The target is a putative nucleotidyltransferase from Thermococci, possibly a single domain of it.

Target sequence: MLNDIIKCIKNKIEKNEKLKDELYSLVLYGSAVRGDFIKGVSDLDFFAVVKTEDKILPSLKEILEKCTKDIDAVEVDVAWEFLKNLDGLFNKGVPFKFLTVYQEDFIKNHVVIYGRI

Starting nanobody, with both chains numbered sequentially: QVQLVETGGGLVQAGGSLRLSCAASGRRASRYTIAWFRQAPGTEREFVALINSDGNTYYADSVKGRFVISRDNDKNMAYLQMNSLKSEDTAIYYCGATNNFFGYVLISPSSYLYWGQGTQVTVSS

Backbone model:
């Protein structure tokens, strides 16, 4: 179930000192959160915000793969970005991608697995 | 899960050309930045070229003007056309993929979450 996946991910992040230091947030969103998840049809959608070091991304991917291996998702997708690049979005020119992530559906229908938005 | 498979490697004479292909599986493949890296024995993976989901490209200085990266999103393919090959281009070539939200230029191997098995390119003199 979804709750077991979230607990698995939280526990493995908390045991990894580099992830605790460099992962700003991890969010689950999309159909899994809206209650529209269909085994064998739906994807799992994660969004990760990294402080400064992309070197933690392979470890995060490994955790997500381990914790989601038993759910029957078609794909597990990890979108990610550096925290500093999110601060610049409100100024000019790239708001649509950021607004898509933080649009009303995302704001209403997400689970913060680690950290904060 | 996204899986990547490289093809097109082989033996070629200096000054010759090869075209590498990277087949990406998965419904989300068109959203990813695709990059080529290469690794010679005793070295770290070296950035070669990338193409983001919008079709924008970036090249390492050592290959600029000789190599052309392209993609075909309908076929979930990325290509590396390698021209005017030199002996120093000899390496295992890997394609990598990542879903960076804004598609910035990412030249570090750590930024890439999915990798193929690699294809050997050998340039003889």
């Amino acid at each position: 179930m979804l709750n077991d996946i979230i607990k698995c991910i939280k526990n493995k992040i908390e045991k990894n000192e580099k992830l605790k230091d460099e992962l700003y947030s991890l969010v689950l969103y999309g159909s899994a959160v809206r209650g529209d998840f269909i085994k064998g049809v739906s994807d799992l959608d994660f969004f990760a915000v990294v402080k400064t070091e992309d070197k933690i991304l392979p470890s995060l991917k490994e955790i997500l793969e381990k914790c989601t291996k038993d759910i029957d998702a078609v794909e597990v997708d990890v979108a990610w970005e550096f925290l500093k690049n999110l601060d610049g979005l409100f100024n000019k020119g790239v708001p649509f991608k950021f607004l898509t992530v933080y649009q009303e559906d995302f704001i209403k229908n997400h689970v913060v697995i680690y950290g904060r938005i | 899960q996204v899986q990547l498979v490289e093809t097109g490697g082989g033996l070629v004479q200096a000054g010759g050309s090869l075209r590498l292909s990277c087949a990406a599986s998965g419904r989300r493949a068109s959203r990813y930045t695709i990059a080529w890296f290469r690794q010679a024995p005793g070295t770290e993976r070296e950035f070669v070229a990338l193409i983001n989901s919008d079709g924008n490209t970036y090249y390492a200085d050592s290959v600029k003007g000789r190599f052309v990266i392209s993609r075909d999103n309908d076929k979930n393919m990325a290509y590396l056309q390698m021209n005017s090959l030199k002996s120093e281009d000899t390496a295992i070539y890997y394609c990598g993929a990542t879903n960076n939200f804004f598609g910035y230029v990412l030249i570090s191997p750590s930024s890439y979450l999915y990798w193929g098995q690699g294809t050997q390119v050998t340039v003889s003199s």

Every structure and every effect described here was computed, with the predicted complex judged at its binding interface, and nothing was measured.

The first variant carried four changes. Three lay in CDR1: phenylalanine in place of Gly26, leucine in place of Arg27 and tyrosine in place of Arg28. The fourth, in CDR3, was aspartate in place of Leu113. Arg27 had formed a salt bridge with the target's Asp43, and Arg28 had bridged Asp43, Asp45 and Asp77. Gly26 made only slight contact with Glu75, while Leu113 packed against Leu57, Lys61 and Val78. The variant was predicted to destabilize the complex strongly, so the starting design remained the best design so far. The binder could no longer be placed with confidence, which leaves no new contacts to read. A likely reason is the loss of two positive charges facing an acidic patch, though the four changes were not separated.

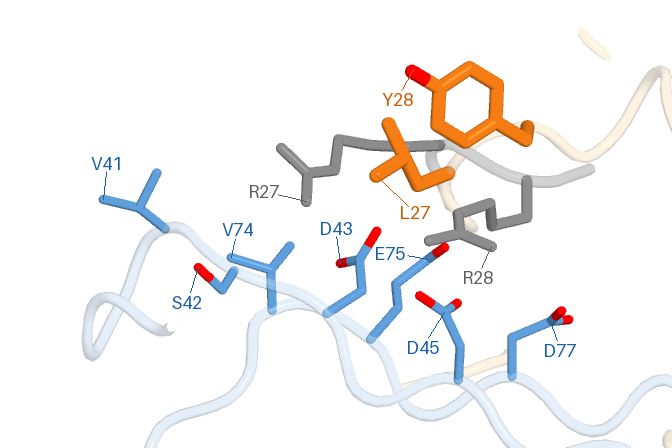
Tyrosine in place of Arg28 and leucine in place of Arg27, laid onto the earlier design's pose near the target's Asp43, Asp45, Glu75 and Asp77, with old side chains gray, new ones orange and target residues blue. Each close-up shows one of several predicted models, with close polar atoms joined by dashes; the description keeps to bonds found in a majority of the models.

The next variant changed CDR3 alone: valine in place of Thr98, proline in place of Phe101, arginine in place of Phe102 and asparagine in place of Leu106. Thr98 had hydrogen-bonded to the target's Trp80, and Leu106 had packed on that same residue. Phe101 packed on Phe47, Lys97, Phe98 and Val101, and Phe102 reached Glu81, Asn85, Leu86, Leu89, Val94 and Phe98. Together the changes were predicted to destabilize the complex, and the starting design was kept. Arg102 now met only Glu81 and Val94, Pro101 only Phe98, and the contacts of residues 98 and 106 with Trp80 became marginal. A charged arginine probably suited the largely nonpolar surroundings of Phe102 poorly.

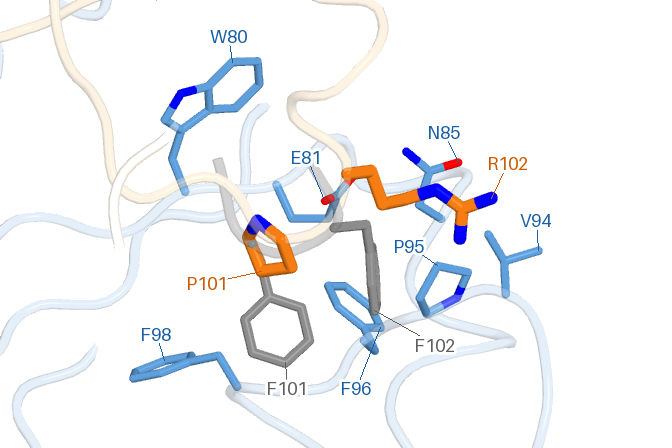
Arginine in place of Phe102 and proline in place of Phe101, near the target's Trp80, Glu81, Asn85, Val94 and Phe98.

The same two phenylalanines were then changed without the others: isoleucine in place of Phe101 and leucine in place of Phe102. This variant was predicted to stabilize the complex, and it became the best design so far. Ile101 kept its backbone hydrogen bond with the target's Trp80 and packed on Phe47, Ala79 and Trp80. Leu102 kept its backbone hydrogen bond to Glu81 but packed only on Glu81 and Asn85. Since Leu102 touched fewer residues than Phe102 had, the contacts do not clearly explain the gain.

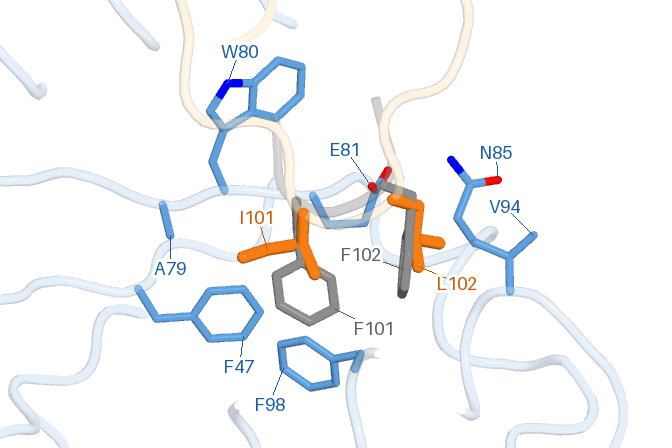
Isoleucine in place of Phe101 and leucine in place of Phe102, near the target's Phe47, Ala79, Trp80, Glu81 and Asn85.

From that design, a variant put asparagine in place of Arg27, glutamate in place of Arg28, tyrosine in place of Ser111 and arginine in place of Tyr114. The two arginines still held their salt bridges to the acidic patch. Ser111 hydrogen-bonded to the target's Asp54 and packed on Trp80, and Tyr114 packed on Lys61 and hydrogen-bonded to the backbone of Val76. The complex was predicted to be destabilized, and the best design so far stood. Asn27 kept a hydrogen bond to Asp43, and Tyr111 packed on Asp54, Trp80 and Phe82. Arg114 gained a salt bridge with Glu75. However, Glu28 sat near Asp77 and Arg114 near Lys61, so repulsion between like charges is a plausible cause.

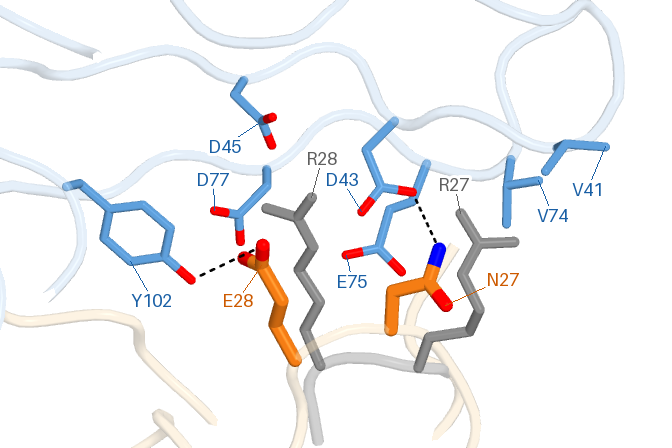
Asparagine in place of Arg27 and glutamate in place of Arg28, near the target's Asp43, Asp45, Glu75, Asp77 and Tyr102.

Another variant combined valine in place of Arg31, lysine in place of Asn99, histidine in place of Asn100 and glutamine in place of Ser110. Arg31 made only light contact with the target's Tyr102. Asn99 hydrogen-bonded to Asp77 and, through its backbone, to Trp80. Asn100 hydrogen-bonded to Glu81 and to the backbone of Trp80, and Ser110 packed on Asp54 and Lys55. A strong destabilization was predicted, and the variant was not carried forward. Its binding pose was too uncertain to interpret. The cause is unclear, since lysine's positive charge might have been expected to suit Asp77.

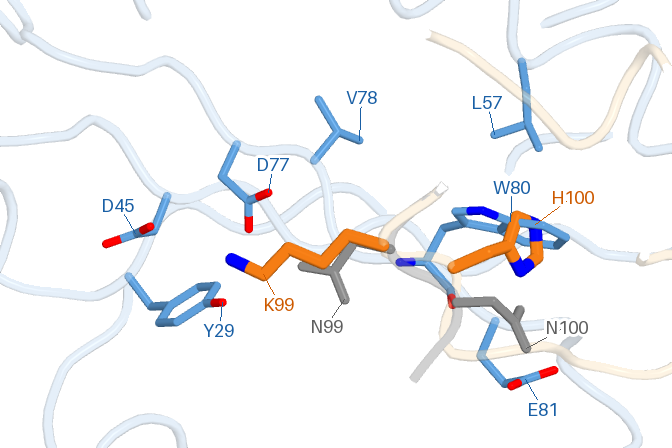
Lysine in place of Asn99 and histidine in place of Asn100, laid onto the earlier design's pose near the target's Asp77, Trp80 and Glu81.

Position 99 changed again in a variant with glycine in place of Asn99, phenylalanine in place of Tyr104, asparagine in place of Ser108 and threonine in place of Ser111. Tyr104 had packed on the target's Asn85, while Ser108 and Ser111 both hydrogen-bonded to Asp54. This too was predicted to destabilize the complex strongly, leaving the best design so far in place. No dependable arrangement emerged. Glycine has no side chain to replace asparagine's hydrogen bond to Asp77, which may have contributed.

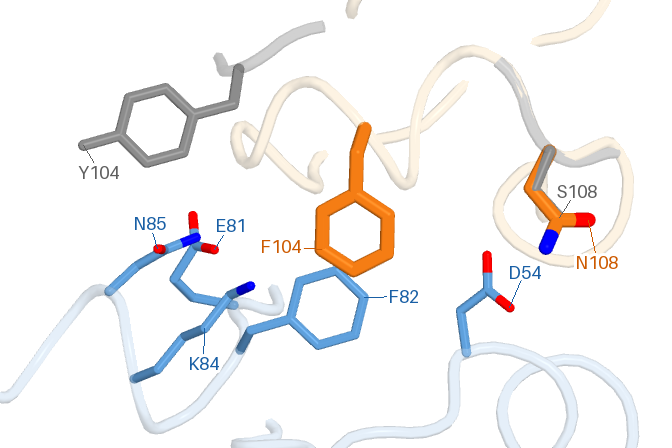
Phenylalanine in place of Tyr104 and asparagine in place of Ser108, laid onto the earlier design's pose near the target's Asp54, Glu81 and Asn85.

A smaller variant paired lysine in place of Asn99 with arginine in place of Leu102, the residue held to the target's Glu81 by a backbone hydrogen bond. The pair was predicted to destabilize the complex strongly, and it was set aside. Again the predicted pose could not be trusted. Both new residues were positive and had acidic neighbors, Asp77 and Glu81, so simple charge matching does not account for the result.

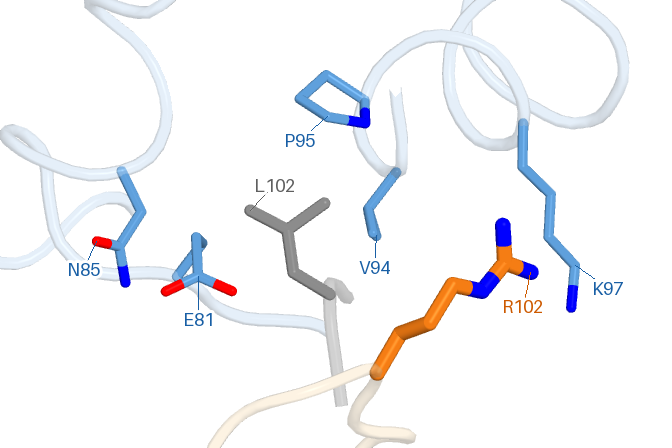
Arginine in place of Leu102, laid onto the earlier design's pose near the target's Glu81, Asn85 and Val94.

Next came threonine in place of Ile101, phenylalanine in place of Leu102, threonine in place of Ser111 and aspartate in place of Leu113. Ile101 had packed on the target's Phe47, Ala79 and Trp80, and Leu113 on Leu57, Lys61 and Val78. The prediction was a large destabilization, with the best design so far unchanged. The contacts of the new residues could not be resolved. Aspartate probably fitted badly where leucine had met Leu57 and Val78, both nonpolar, but the other three changes may share the blame.

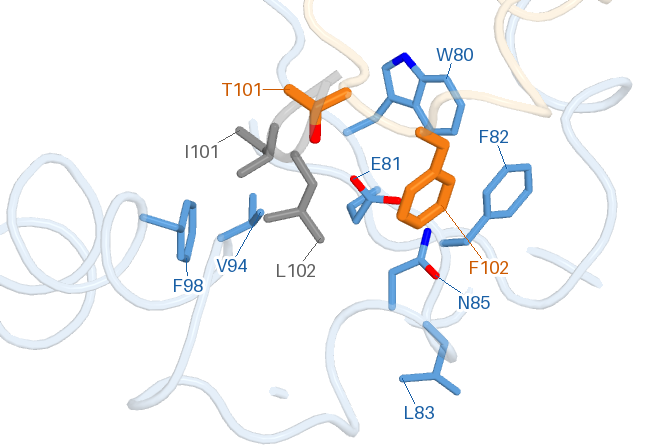
Phenylalanine in place of Leu102 and threonine in place of Ile101, laid onto the earlier design's pose near the target's Trp80, Glu81, Asn85 and Phe98.

Two nonpolar residues were then exchanged for charged ones: lysine in place of Ile101 and glutamate in place of Leu106, which packed on the target's Trp80. The variant was predicted to be strongly destabilizing and was not adopted. The model gave no reliable placement. Charge introduced beside nonpolar Phe47 and Ala79 and the aromatic ring of Trp80 is the likely problem, though which change mattered more is unknown.

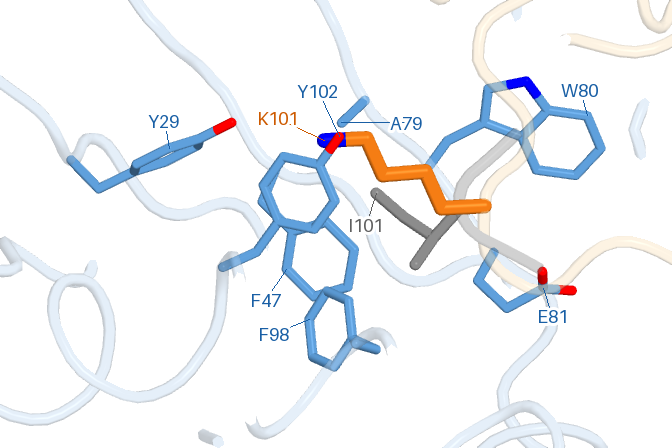
Lysine in place of Ile101, laid onto the earlier design's pose near the target's Phe47, Ala79, Trp80 and Glu81.

A further pair put valine in place of Leu102 and lysine in place of Tyr104, the latter having packed on the target's Asn85. This variant was predicted to leave the stability of the complex about the same, and the best design so far was retained. Val102 kept the backbone hydrogen bond to Glu81 but lost contact with Asn85, while Lys104 still packed there. Valine, though smaller, is nonpolar like leucine, which may be why the swap was tolerated.

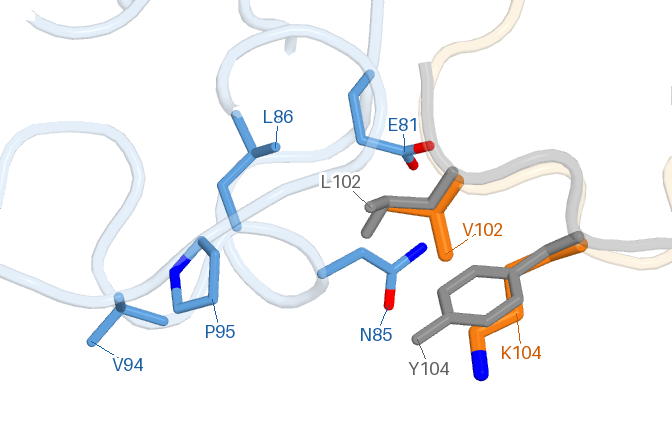
Valine in place of Leu102 and lysine in place of Tyr104, near the target's Glu81, Asn85 and Val94.

Valine in place of Asn99 came together with asparagine in place of Leu102. The first removed the side chain that hydrogen-bonded to the target's Asp77, and the second altered the contact with Glu81 and Asn85. The complex was predicted to be strongly destabilized, so neither change was kept. The interface could not be modelled with confidence. Valine's side chain cannot hydrogen-bond to Asp77, a probable part of the cost.

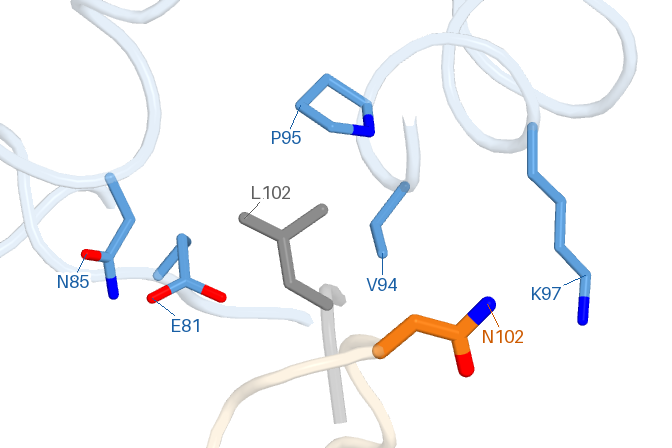
Asparagine in place of Leu102, laid onto the earlier design's pose near the target's Glu81, Asn85 and Val94.

The following variant held phenylalanine in place of Asn99 and leucine in place of Ser108, two positions that hydrogen-bonded to the target's Asp77 and Asp54. It was predicted to destabilize the complex strongly, and the best design so far persisted. No credible pose was recovered. Both replacements were nonpolar and could not restore side-chain hydrogen bonds to those aspartates, which probably hurt.

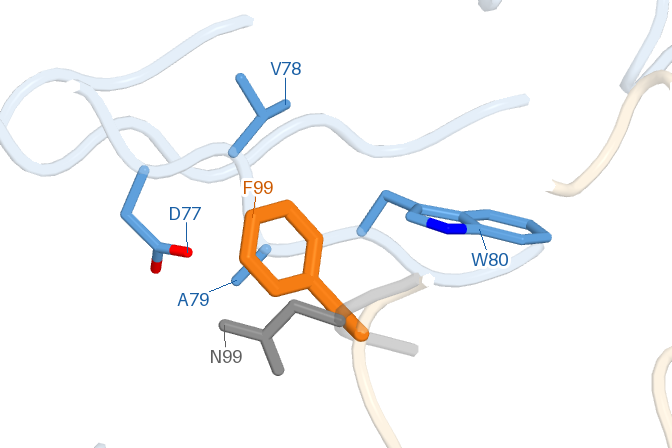
Phenylalanine in place of Asn99, laid onto the earlier design's pose near the target's Asp77, Ala79 and Trp80.

Four CDR3 changes followed: aspartate in place of Asn100, phenylalanine in place of Leu102, aspartate in place of Ser111 and valine in place of Tyr114. Asn100 had hydrogen-bonded to the target's Glu81, Ser111 to Asp54, and Tyr114 to the backbone of Val76. Strong destabilization was predicted, and the variant was dropped. Its contacts were left undefined. The new aspartates would have lain near Glu81 and Asp54, so repulsion between negative charges is a reasonable suspicion.

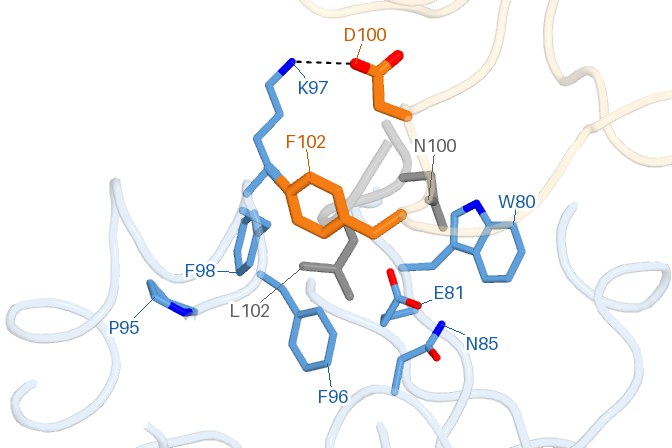
Phenylalanine in place of Leu102 and aspartate in place of Asn100, near the target's Trp80, Glu81, Asn85 and Phe98.

One variant combined lysine in place of Arg31 with glutamine in place of Tyr114. Arg31 had only grazed the target's Tyr102, whereas Tyr114 packed on Lys61 and hydrogen-bonded to the backbone of Val76. The pair was predicted to destabilize the complex strongly, with nothing carried forward. The docked arrangement was lost to uncertainty. Lysine preserved the positive charge at position 31, and the earlier contacts do not explain so large an effect.

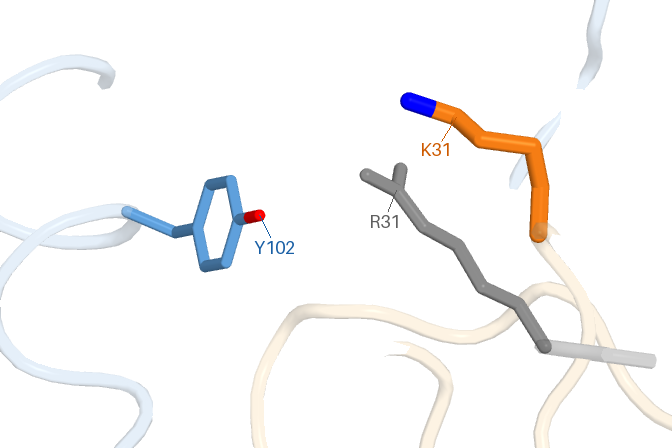
Lysine in place of Arg31, near the target's Tyr102.

Then came phenylalanine in place of Ala29, which had no steady contact with the target, proline in place of Ile101, glycine in place of Tyr104 and alanine in place of Ser111. The last three had touched Trp80, Asn85 and Asp54 respectively, among others. The variant was predicted to stabilize the complex and became the best design so far. Pro101 packed on Ala79 and Phe98 but lost the backbone hydrogen bond with Trp80. Phe29 and Gly104 had no steady target contact, and Ala111 packed on Asp54 and Trp80. Elsewhere, Leu102 reached Phe96, and Ser110 hydrogen-bonded to Asp54 and packed on Pro58. With contacts both lost and gained, the source of the improvement remains open.

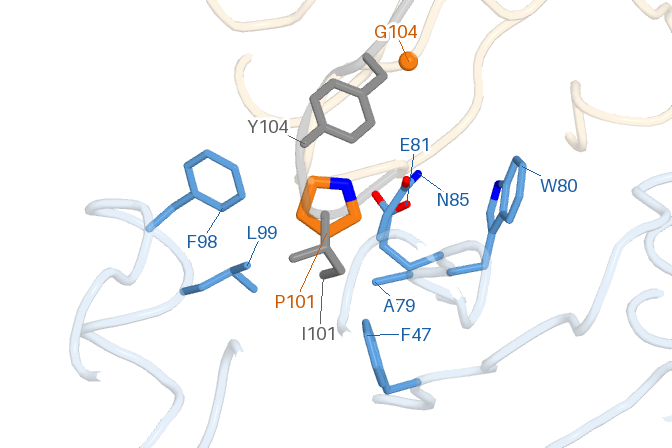
Proline in place of Ile101 and glycine in place of Tyr104, near the target's Phe47, Ala79, Trp80, Asn85 and Phe98.

On that design, a variant placed arginine in place of Asn99 and threonine in place of Ser108, which still hydrogen-bonded to the target's Asp77 and Asp54. The predicted stability was about the same, so the best design so far did not change. Arg99 formed a salt bridge with Asp77 and kept the backbone hydrogen bond with Trp80, while Thr108 still hydrogen-bonded to Asp54. Each replacement plausibly preserved the polar partnership it inherited.

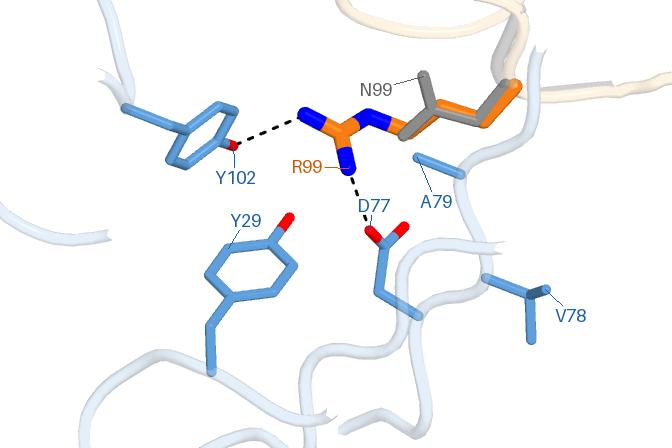
Arginine in place of Asn99, near the target's Asp77, Val78, Ala79 and Tyr102.

The overall best was therefore the variant with Phe29, Pro101, Gly104 and Ala111, which also carried Leu102 from the earlier improvement. Its complex was predicted to be far more stable than the starting one, with only moderate confidence in the interface.

Final design: QVQLVETGGGLVQAGGSLRLSCAASGRRFSRYTIAWFRQAPGTEREFVALINSDGNTYYADSVKGRFVISRDNDKNMAYLQMNSLKSEDTAIYYCGATNNPLGGVLISPSAYLYWGQGTQVTVSS

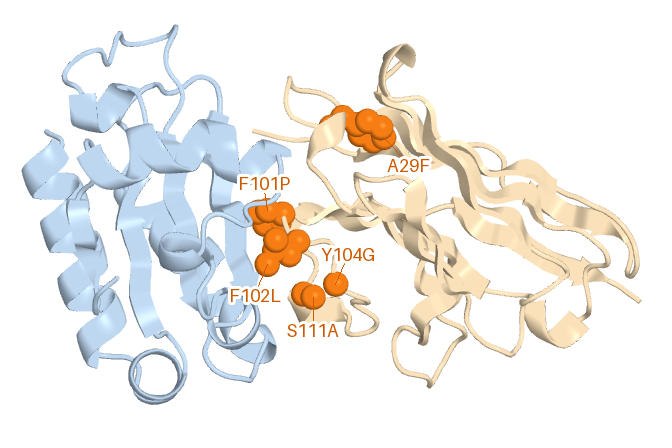
The whole final complex, with the target pale blue, the binder pale orange and the side chains that differ from the start shown as orange spheres.

What the predictions favor is a binder that meets this target's acidic patch with positive charge and its strand around Trp80 with a mostly nonpolar CDR3. Arg27 and Arg28 face Asp43, Asp45, Glu75 and Asp77, and neither variant that replaced them did well. Position 99 favors a side chain that can pair with Asp77: asparagine did so, and arginine was tolerated, but lysine fared badly in two combinations, so positive charge alone is no guarantee. Position 102 favors a modest aliphatic side chain, leucine or perhaps valine. Arginine, asparagine and a return to phenylalanine all appeared in losing combinations. Position 101 accepted isoleucine and proline in improved designs, although proline also appeared in a losing one. Leu106 and Leu113 are best left nonpolar, and Ser108 is best kept as a small hydroxyl residue near Asp54. Position 104 looks permissive, since glycine and lysine were both accommodated. Alanine at 111 belonged to the best design, whereas tyrosine, threonine and aspartate did not help. Negative charge near the target's acidic residues is best avoided. Because every variant combined changes, these are leanings about positions, not proven effects of single residues.